# Designing a nanobody against a bacterial PHA accumulation regulator

The target was a PHA accumulation regulator DNA-binding N-terminal domain-containing protein: MLEEKGTLPFGIERDGAVHRKYTLREQLVCDAIEVFDSDDAERAGKSDSFFGVCVMAQRLSVDGIPQEEITTALLMTMRQTDFNELAAADKRLEEKRRTFRGAAEAAAKAPDSVGEAGA

Starting nanobody, numbered sequentially along the chain: QVQLQESGGGLVQPGGSLRLSCSASGSTSIIALMGWYRQALGKQRELVANISLRGRINYIDSVKGRFTISRDNAKNMVYLQMNSLKPEDTAVYFCNAYVIVFGGSAYALSYWGQGTQVTVSS

All structures and binding outcomes here are computational predictions, and none was measured.

## Trial 1: I to P at position 30, R to S at 56, Y to E at 98

The binder's I30 (CDR1) touched target I33, and Y98 (CDR3) lay against target F36 and G45. R56 (CDR2) contacted target D37 and S38 and formed a salt bridge with D39.

The predicted interaction suffered badly, so the starting design remained the reference, the best so far. No reliable pose emerged. Removing a positive charge and adding a negative one probably suited this acidic surface poorly, although the replacements were not separated.

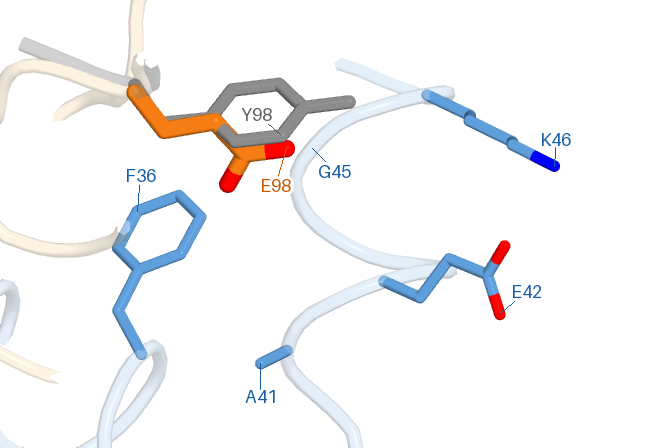
Y to E at position 98, overlaid on the earlier pose near target F36, E42 and G45, with the old side chain gray, the new orange and target residues blue. The close-ups each come from a single predicted structure, whose polar contacts are dashed; the text goes by what most predictions agree on, which may be fewer bonds.

## Trial 2: R to D at position 54

In CDR2, R54 formed a salt bridge with target E34 and rested against D37.

Predicted binding trailed the reference by a wide margin, and the variant could not be placed confidently. Aspartate was probably repelled by those neighboring carboxylates.

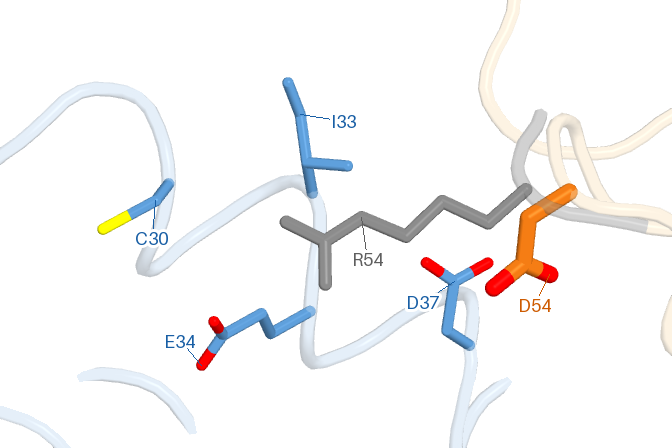
R to D at position 54, near target I33, E34 and D37.

## Trial 3: L to I at position 33, R to H at 56, A to H at 106

The binder's L33 (CDR1) touched target F36 and A41, R56 paired with target D39, and A106 (CDR3) grazed target Q27, A32 and F51.

This binder was predicted to underperform the reference severely, with no dependable pose. Histidine, mostly uncharged at neutral pH, may have substituted poorly for R56, but either other replacement could have contributed.

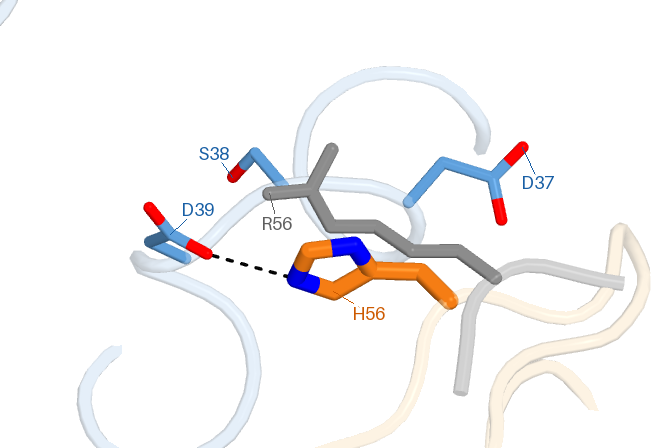
R to H at position 56, beside target D37, S38 and D39.

## Trial 4: I to L at position 100

I100, in CDR3, sat against A32 and I33 on a target helix.

The modelled interaction benefited, and the variant became the reference. L100 kept those contacts and also reached target F36. Leucine has the same volume as isoleucine but branches farther from the backbone, which apparently fitted this hydrophobic patch better.

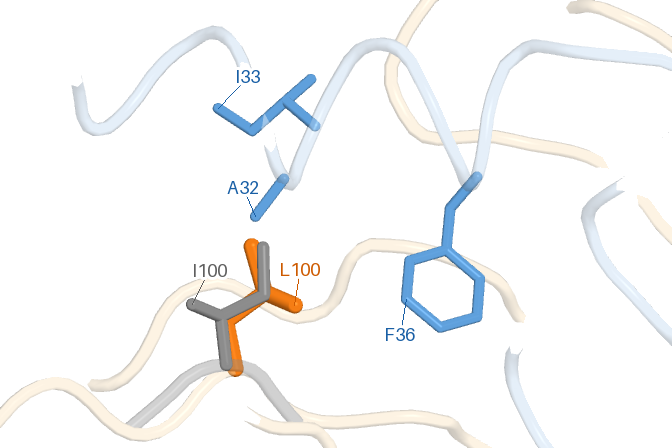
I to L at position 100, with target A32, I33 and F36.

## Trial 5: A to G at position 32, R to G at 54, N to K at 58

The binder's A32 (CDR1) touched target F36, R54 paired with target E34, and N58 (CDR2) had no persistent partner.

Computed binding fell far behind the reference, and the pose was uncertain. The glycines may have removed packing surface and loosened both loops, though the lysine's part was unknown.

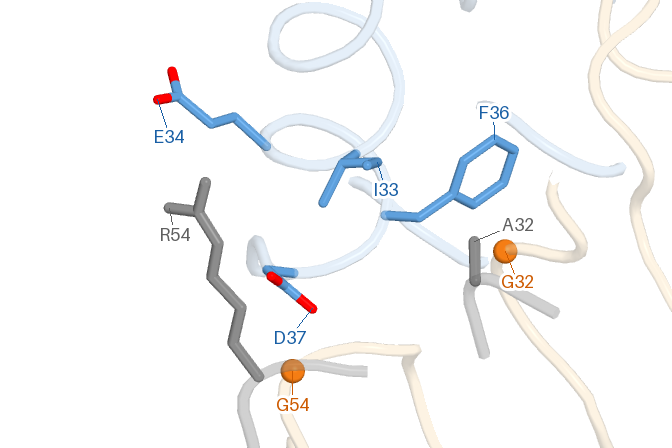
R to G at position 54 and A to G at 32, near target I33, E34, F36 and D37.

## Trial 6: S to R at position 52

S52, in CDR2, nestled against target D37 and hydrogen-bonded to it.

The binder was expected to perform far below the reference and lacked a convincing pose. Although its charge complemented D37, arginine was probably too large for a site where serine's small hydroxyl fitted.

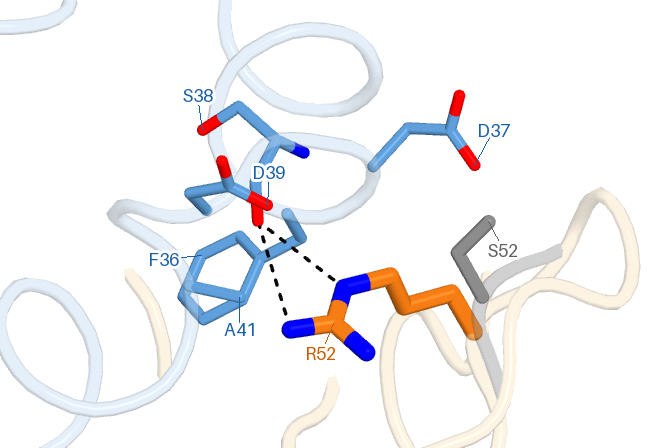
S to R at position 52, near target F36, D37 and D39.

## Trial 7: R to L at position 54, A to P at 106 and 108

R54 contacted target E34 and D37. In CDR3, A106 brushed target Q27, A32 and F51, while A108 touched F36.

The predicted interaction improved, making this the reference. L54 gave up the salt bridge to lie against target I33 and D37. P108 touched target F36 and F51, whereas P106 only skimmed F51. Binder Y107 reached target D48 and R56 gained a backbone hydrogen bond with D37, although L100 lost F36. Hydrophobic packing and a stiffer CDR3 may both have helped, and the E34 salt bridge was evidently dispensable in this combination.

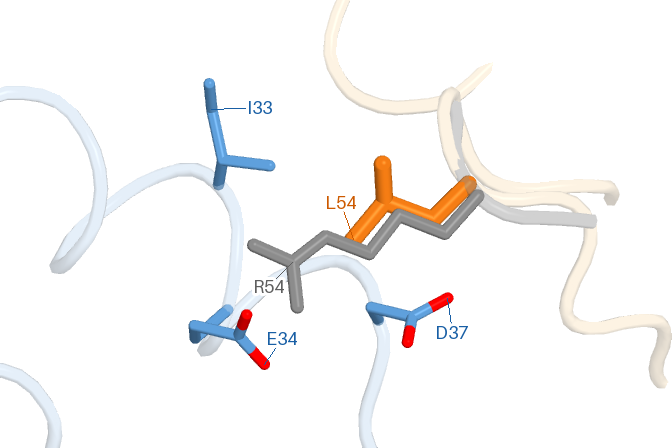
R to L at position 54, with target I33, E34 and D37.

## Trial 8: A to P at positions 32 and 33's L to P, F to Y at 102

The binder's A32 and L33 both rested on target F36, while F102 (CDR3) lightly touched target V29.

Predicted binding lagged far behind the reference, without a trustworthy pose. Consecutive prolines may have distorted CDR1 where it met F36, but the tyrosine's effect was not isolated.

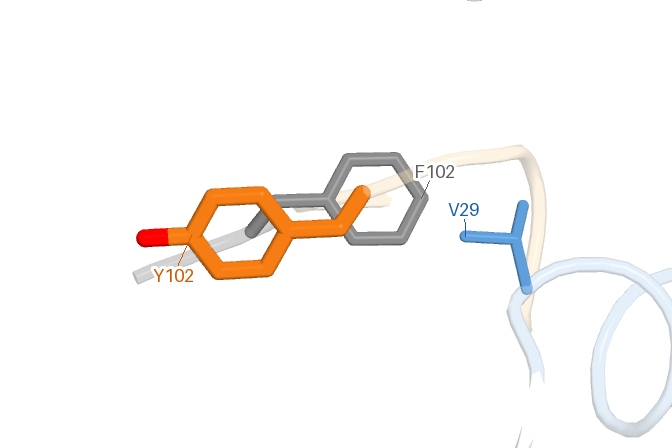
F to Y at position 102, overlaid on the earlier pose near target V29.

## Trial 9: L to N at position 54, Y to Q at 98, P to F at 108

L54 touched target I33 and D37, Y98 covered target F36 and G45, and P108 met target F36 and F51.

This binder underperformed the reference in the prediction. N54 hydrogen-bonded to target D37 but left I33, and Q98 lost G45, which F108 picked up. L100 regained F36, while Y107 lost D48 and R56 lost its backbone hydrogen bond. The gains apparently did not repay the lost packing.

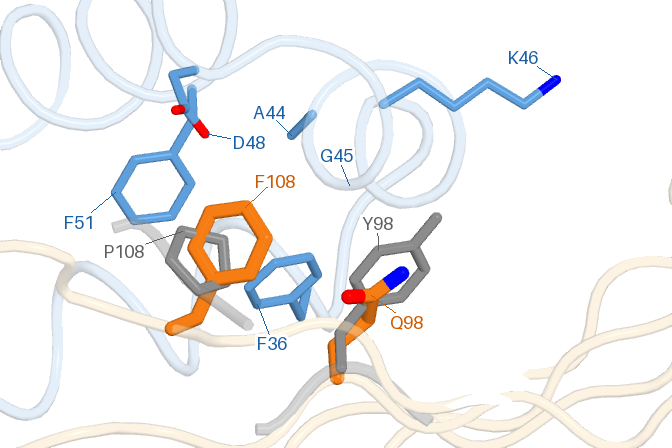
P to F at position 108 and Y to Q at 98, near target F36, G45 and F51.

## Trial 10: L to I at position 54, R to T at 56, P to E at 108

L54 and R56 both contacted target D37, R56 paired with D39, and P108 lay against target F36 and F51.

The computed interaction deteriorated sharply, leaving no credible pose. Losing the salt bridge and placing a carboxylate against aromatic rings were both plausible causes.

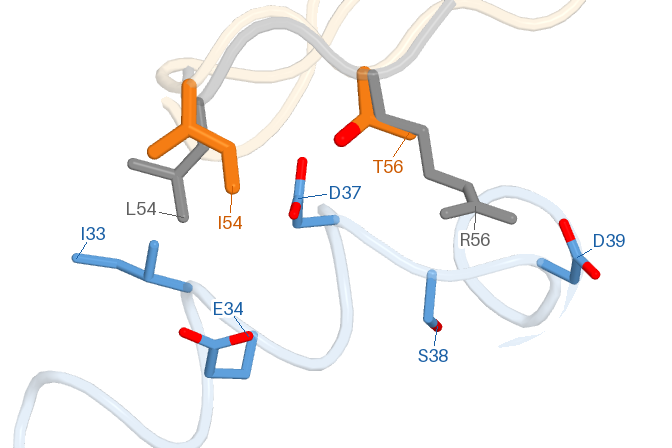
L to I at position 54 and R to T at 56, overlaid on the earlier pose near target I33, D37 and D39.

## Trial 11: R to K at position 56

R56 ran alongside target D37 and S38, with a backbone hydrogen bond to D37 and a salt bridge to D39.

Predicted binding resembled that of the reference, which was retained. K56 lacked the hydrogen bond but preserved the packing and salt bridge, suggesting that a long, positive side chain was what mattered.

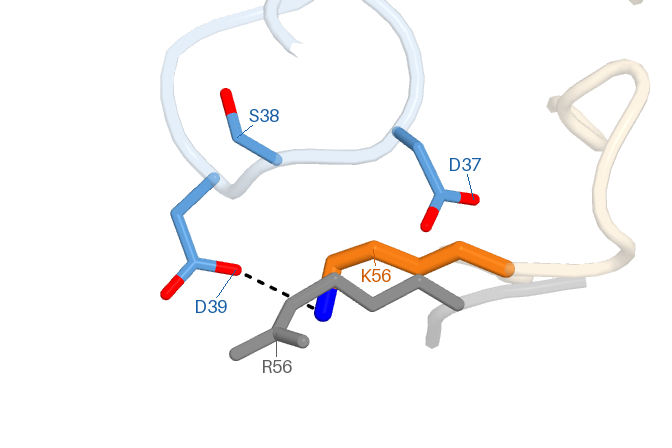
R to K at position 56, with target D37, S38 and D39.

## Trial 12: S to G at position 29, F to P at 102

The binder's S29 (CDR1) had no steady contact, and F102 made only glancing contact with target V29.

The variant was predicted to outbind the reference and replaced it. G29 still had no partner, but P102 settled against target V29, and L100 gained packing on target I33 and F36. Proline may have shaped CDR3 to seat that leucine, although glycine could have contributed indirectly.

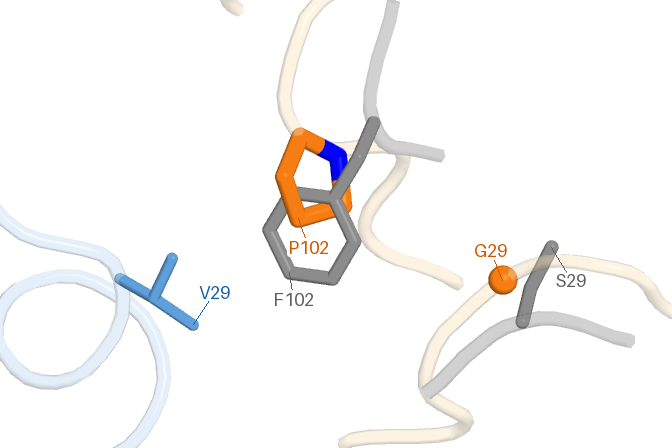
F to P at position 102 and S to G at 29, with target V29.

## Trial 13: L to R at position 54, V to I at 101, P to F at 102

L54 touched target I33 and D37, V101 (CDR3) had no lasting contact, and P102 met target V29.

The modelled interaction suffered. R54 recovered the salt bridge with target E34 but left I33, F102 touched V29, and I101 found no partner. L100 lost target I33 and F36, suggesting that hydrophobic packing here was worth more than the restored charge pair.

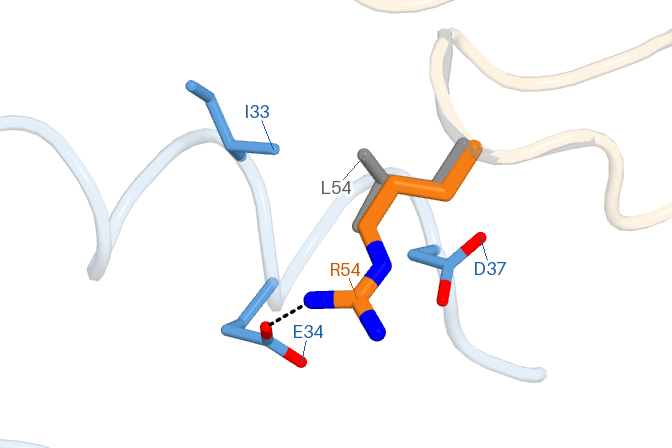
L to R at position 54, near target I33, E34 and D37.

## Trial 14: L to Y at position 54, P to Y at 108

L54 rested on target I33 and D37, and P108 on target F36 and F51.

Computed binding trailed the reference greatly. Both tyrosines kept those contacts. Y108 also touched target G45 and hydrogen-bonded to D48 and the backbone of A44 and G45, while P106 reached D48. However, binder L33 lost target A41, P102 lost V29 and Y107 lost D48. The bulky rings may have shifted the binder, though the contacts hardly explained so large a decline.

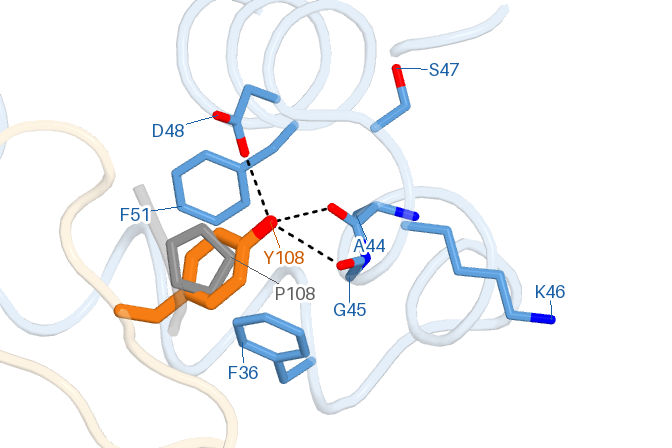
P to Y at position 108, near target F36, A44, G45, D48 and F51.

## Trial 15: Y to F at position 98, P to K at 102

Y98 lay over target F36 and G45, and P102 against target V29.

The binder was predicted to fall well short of the reference. F98 kept the tyrosine's contacts, but K102 made no stable contact, and L100 lost target I33 and F36. This pointed toward the loss of proline, without excluding a role for the missing hydroxyl.

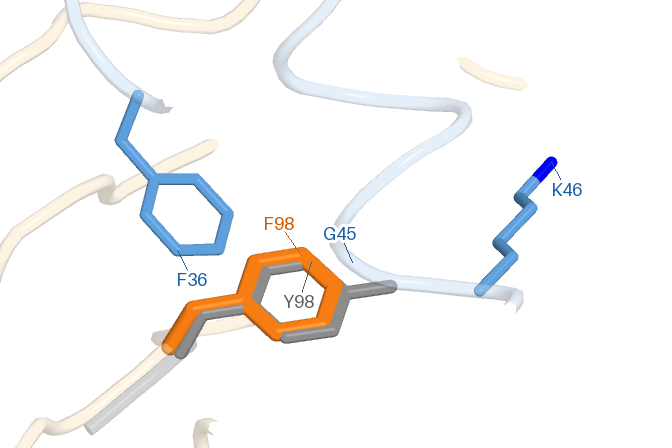
Y to F at position 98, with target F36, G45 and K46.

## Trial 16: L to Q at position 54, L to W at 100, P to W at 108

L54 contacted target I33 and D37, L100 covered target A32, I33 and F36, and P108 met target F36 and F51.

The predicted interaction worsened drastically, and no reliable pose was found. The tryptophans may have crowded the surface around F36, while glutamine offered I33 a more polar neighbor.

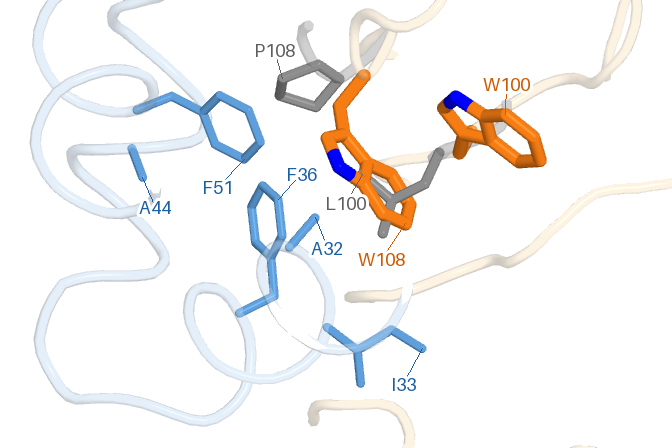
P to W at position 108 and L to W at 100, overlaid on the earlier pose near target I33, F36 and F51.

## Trial 17: N to R at position 50, Y to T at 98, P to S at 102

N50 (CDR2) had no regular partner, Y98 touched target F36 and G45, and P102 touched target V29.

Expected binding was much weaker than the reference's. R50 formed a salt bridge with target E42, and R56 hydrogen-bonded to the backbone of D37. Yet T98 lost target G45, S102 left V29, L33 lost A41, and framework residue L47 lost E42. Added polar contacts again seemed unable to offset lost packing.

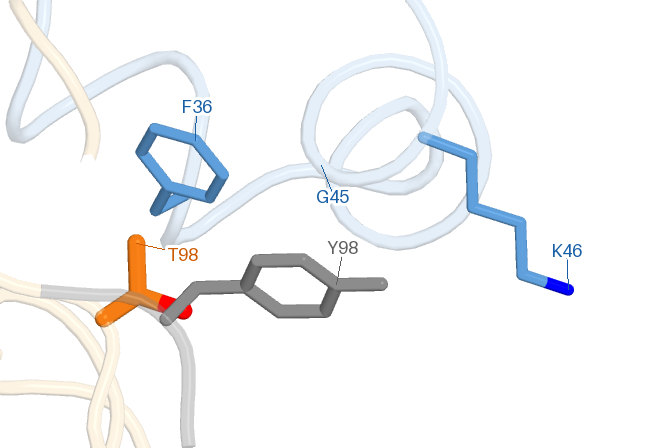
Y to T at position 98, near target F36, G45 and K46.

## Trial 18: V to I at position 101

V101 lay between binder L100 and P102 without steadily touching the target.

The variant roughly matched the reference in predicted binding and was not adopted. I101 likewise made no steady contact, suggesting that the decline in trial 13 came from positions 54 and 102.

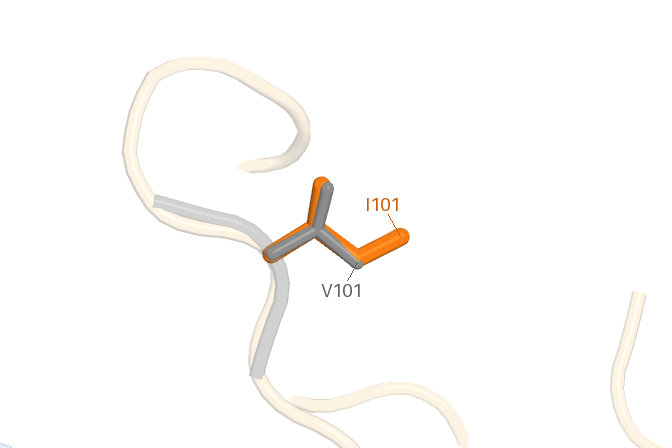
V to I at position 101, with no target residue close enough to be drawn.

## The resulting design

The best design came from trial 12 and carried G29, L54, L100, P102, P106 and P108. It had a confidently modelled interface and was predicted to bind far better than the starting nanobody.

Its sequence: QVQLQESGGGLVQPGGSLRLSCSASGSTGIIALMGWYRQALGKQRELVANISLLGRINYIDSVKGRFTISRDNAKNMVYLQMNSLKPEDTAVYFCNAYVLVPGGSPYPLSYWGQGTQVTVSS

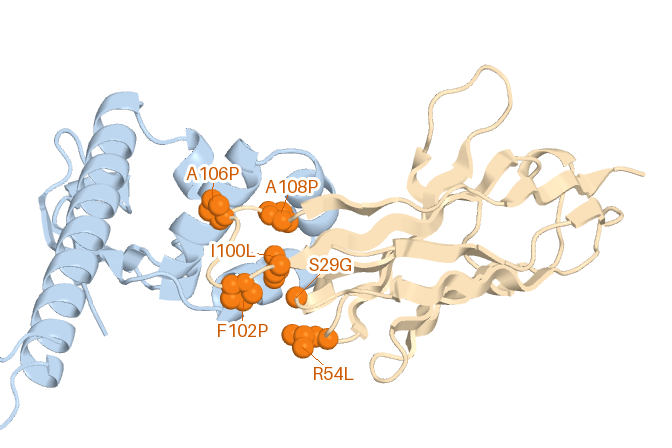
The final complex, with the target pale blue, the binder pale orange and side chains that differ from the start as orange spheres.

## What the target wants from a binder

The predictions favored close packing over target V29, A32, I33, F36 and F51. Binder I30, A32, L33, L53, L54, Y98, L100, P102 and P108 supplied it, with L47 against target E42 and Y107 against D48 alongside. Leucine at 100 was the only gain isolated by a single replacement. Leucine at 54 and prolines at 102, 106 and 108 were favored in combinations.

At the acidic loop, the predictions favored a small hydrogen-bonding serine at binder position 52 for target D37, and arginine or lysine at 56 for D39. They disfavored aspartate at 54 and arginine at 52. With less certainty, because the replacements came in groups, they also disfavored prolines in CDR1, large aromatics at 100 or 108, nonaromatic residues at 98, and polar contacts gained at the expense of hydrophobic packing.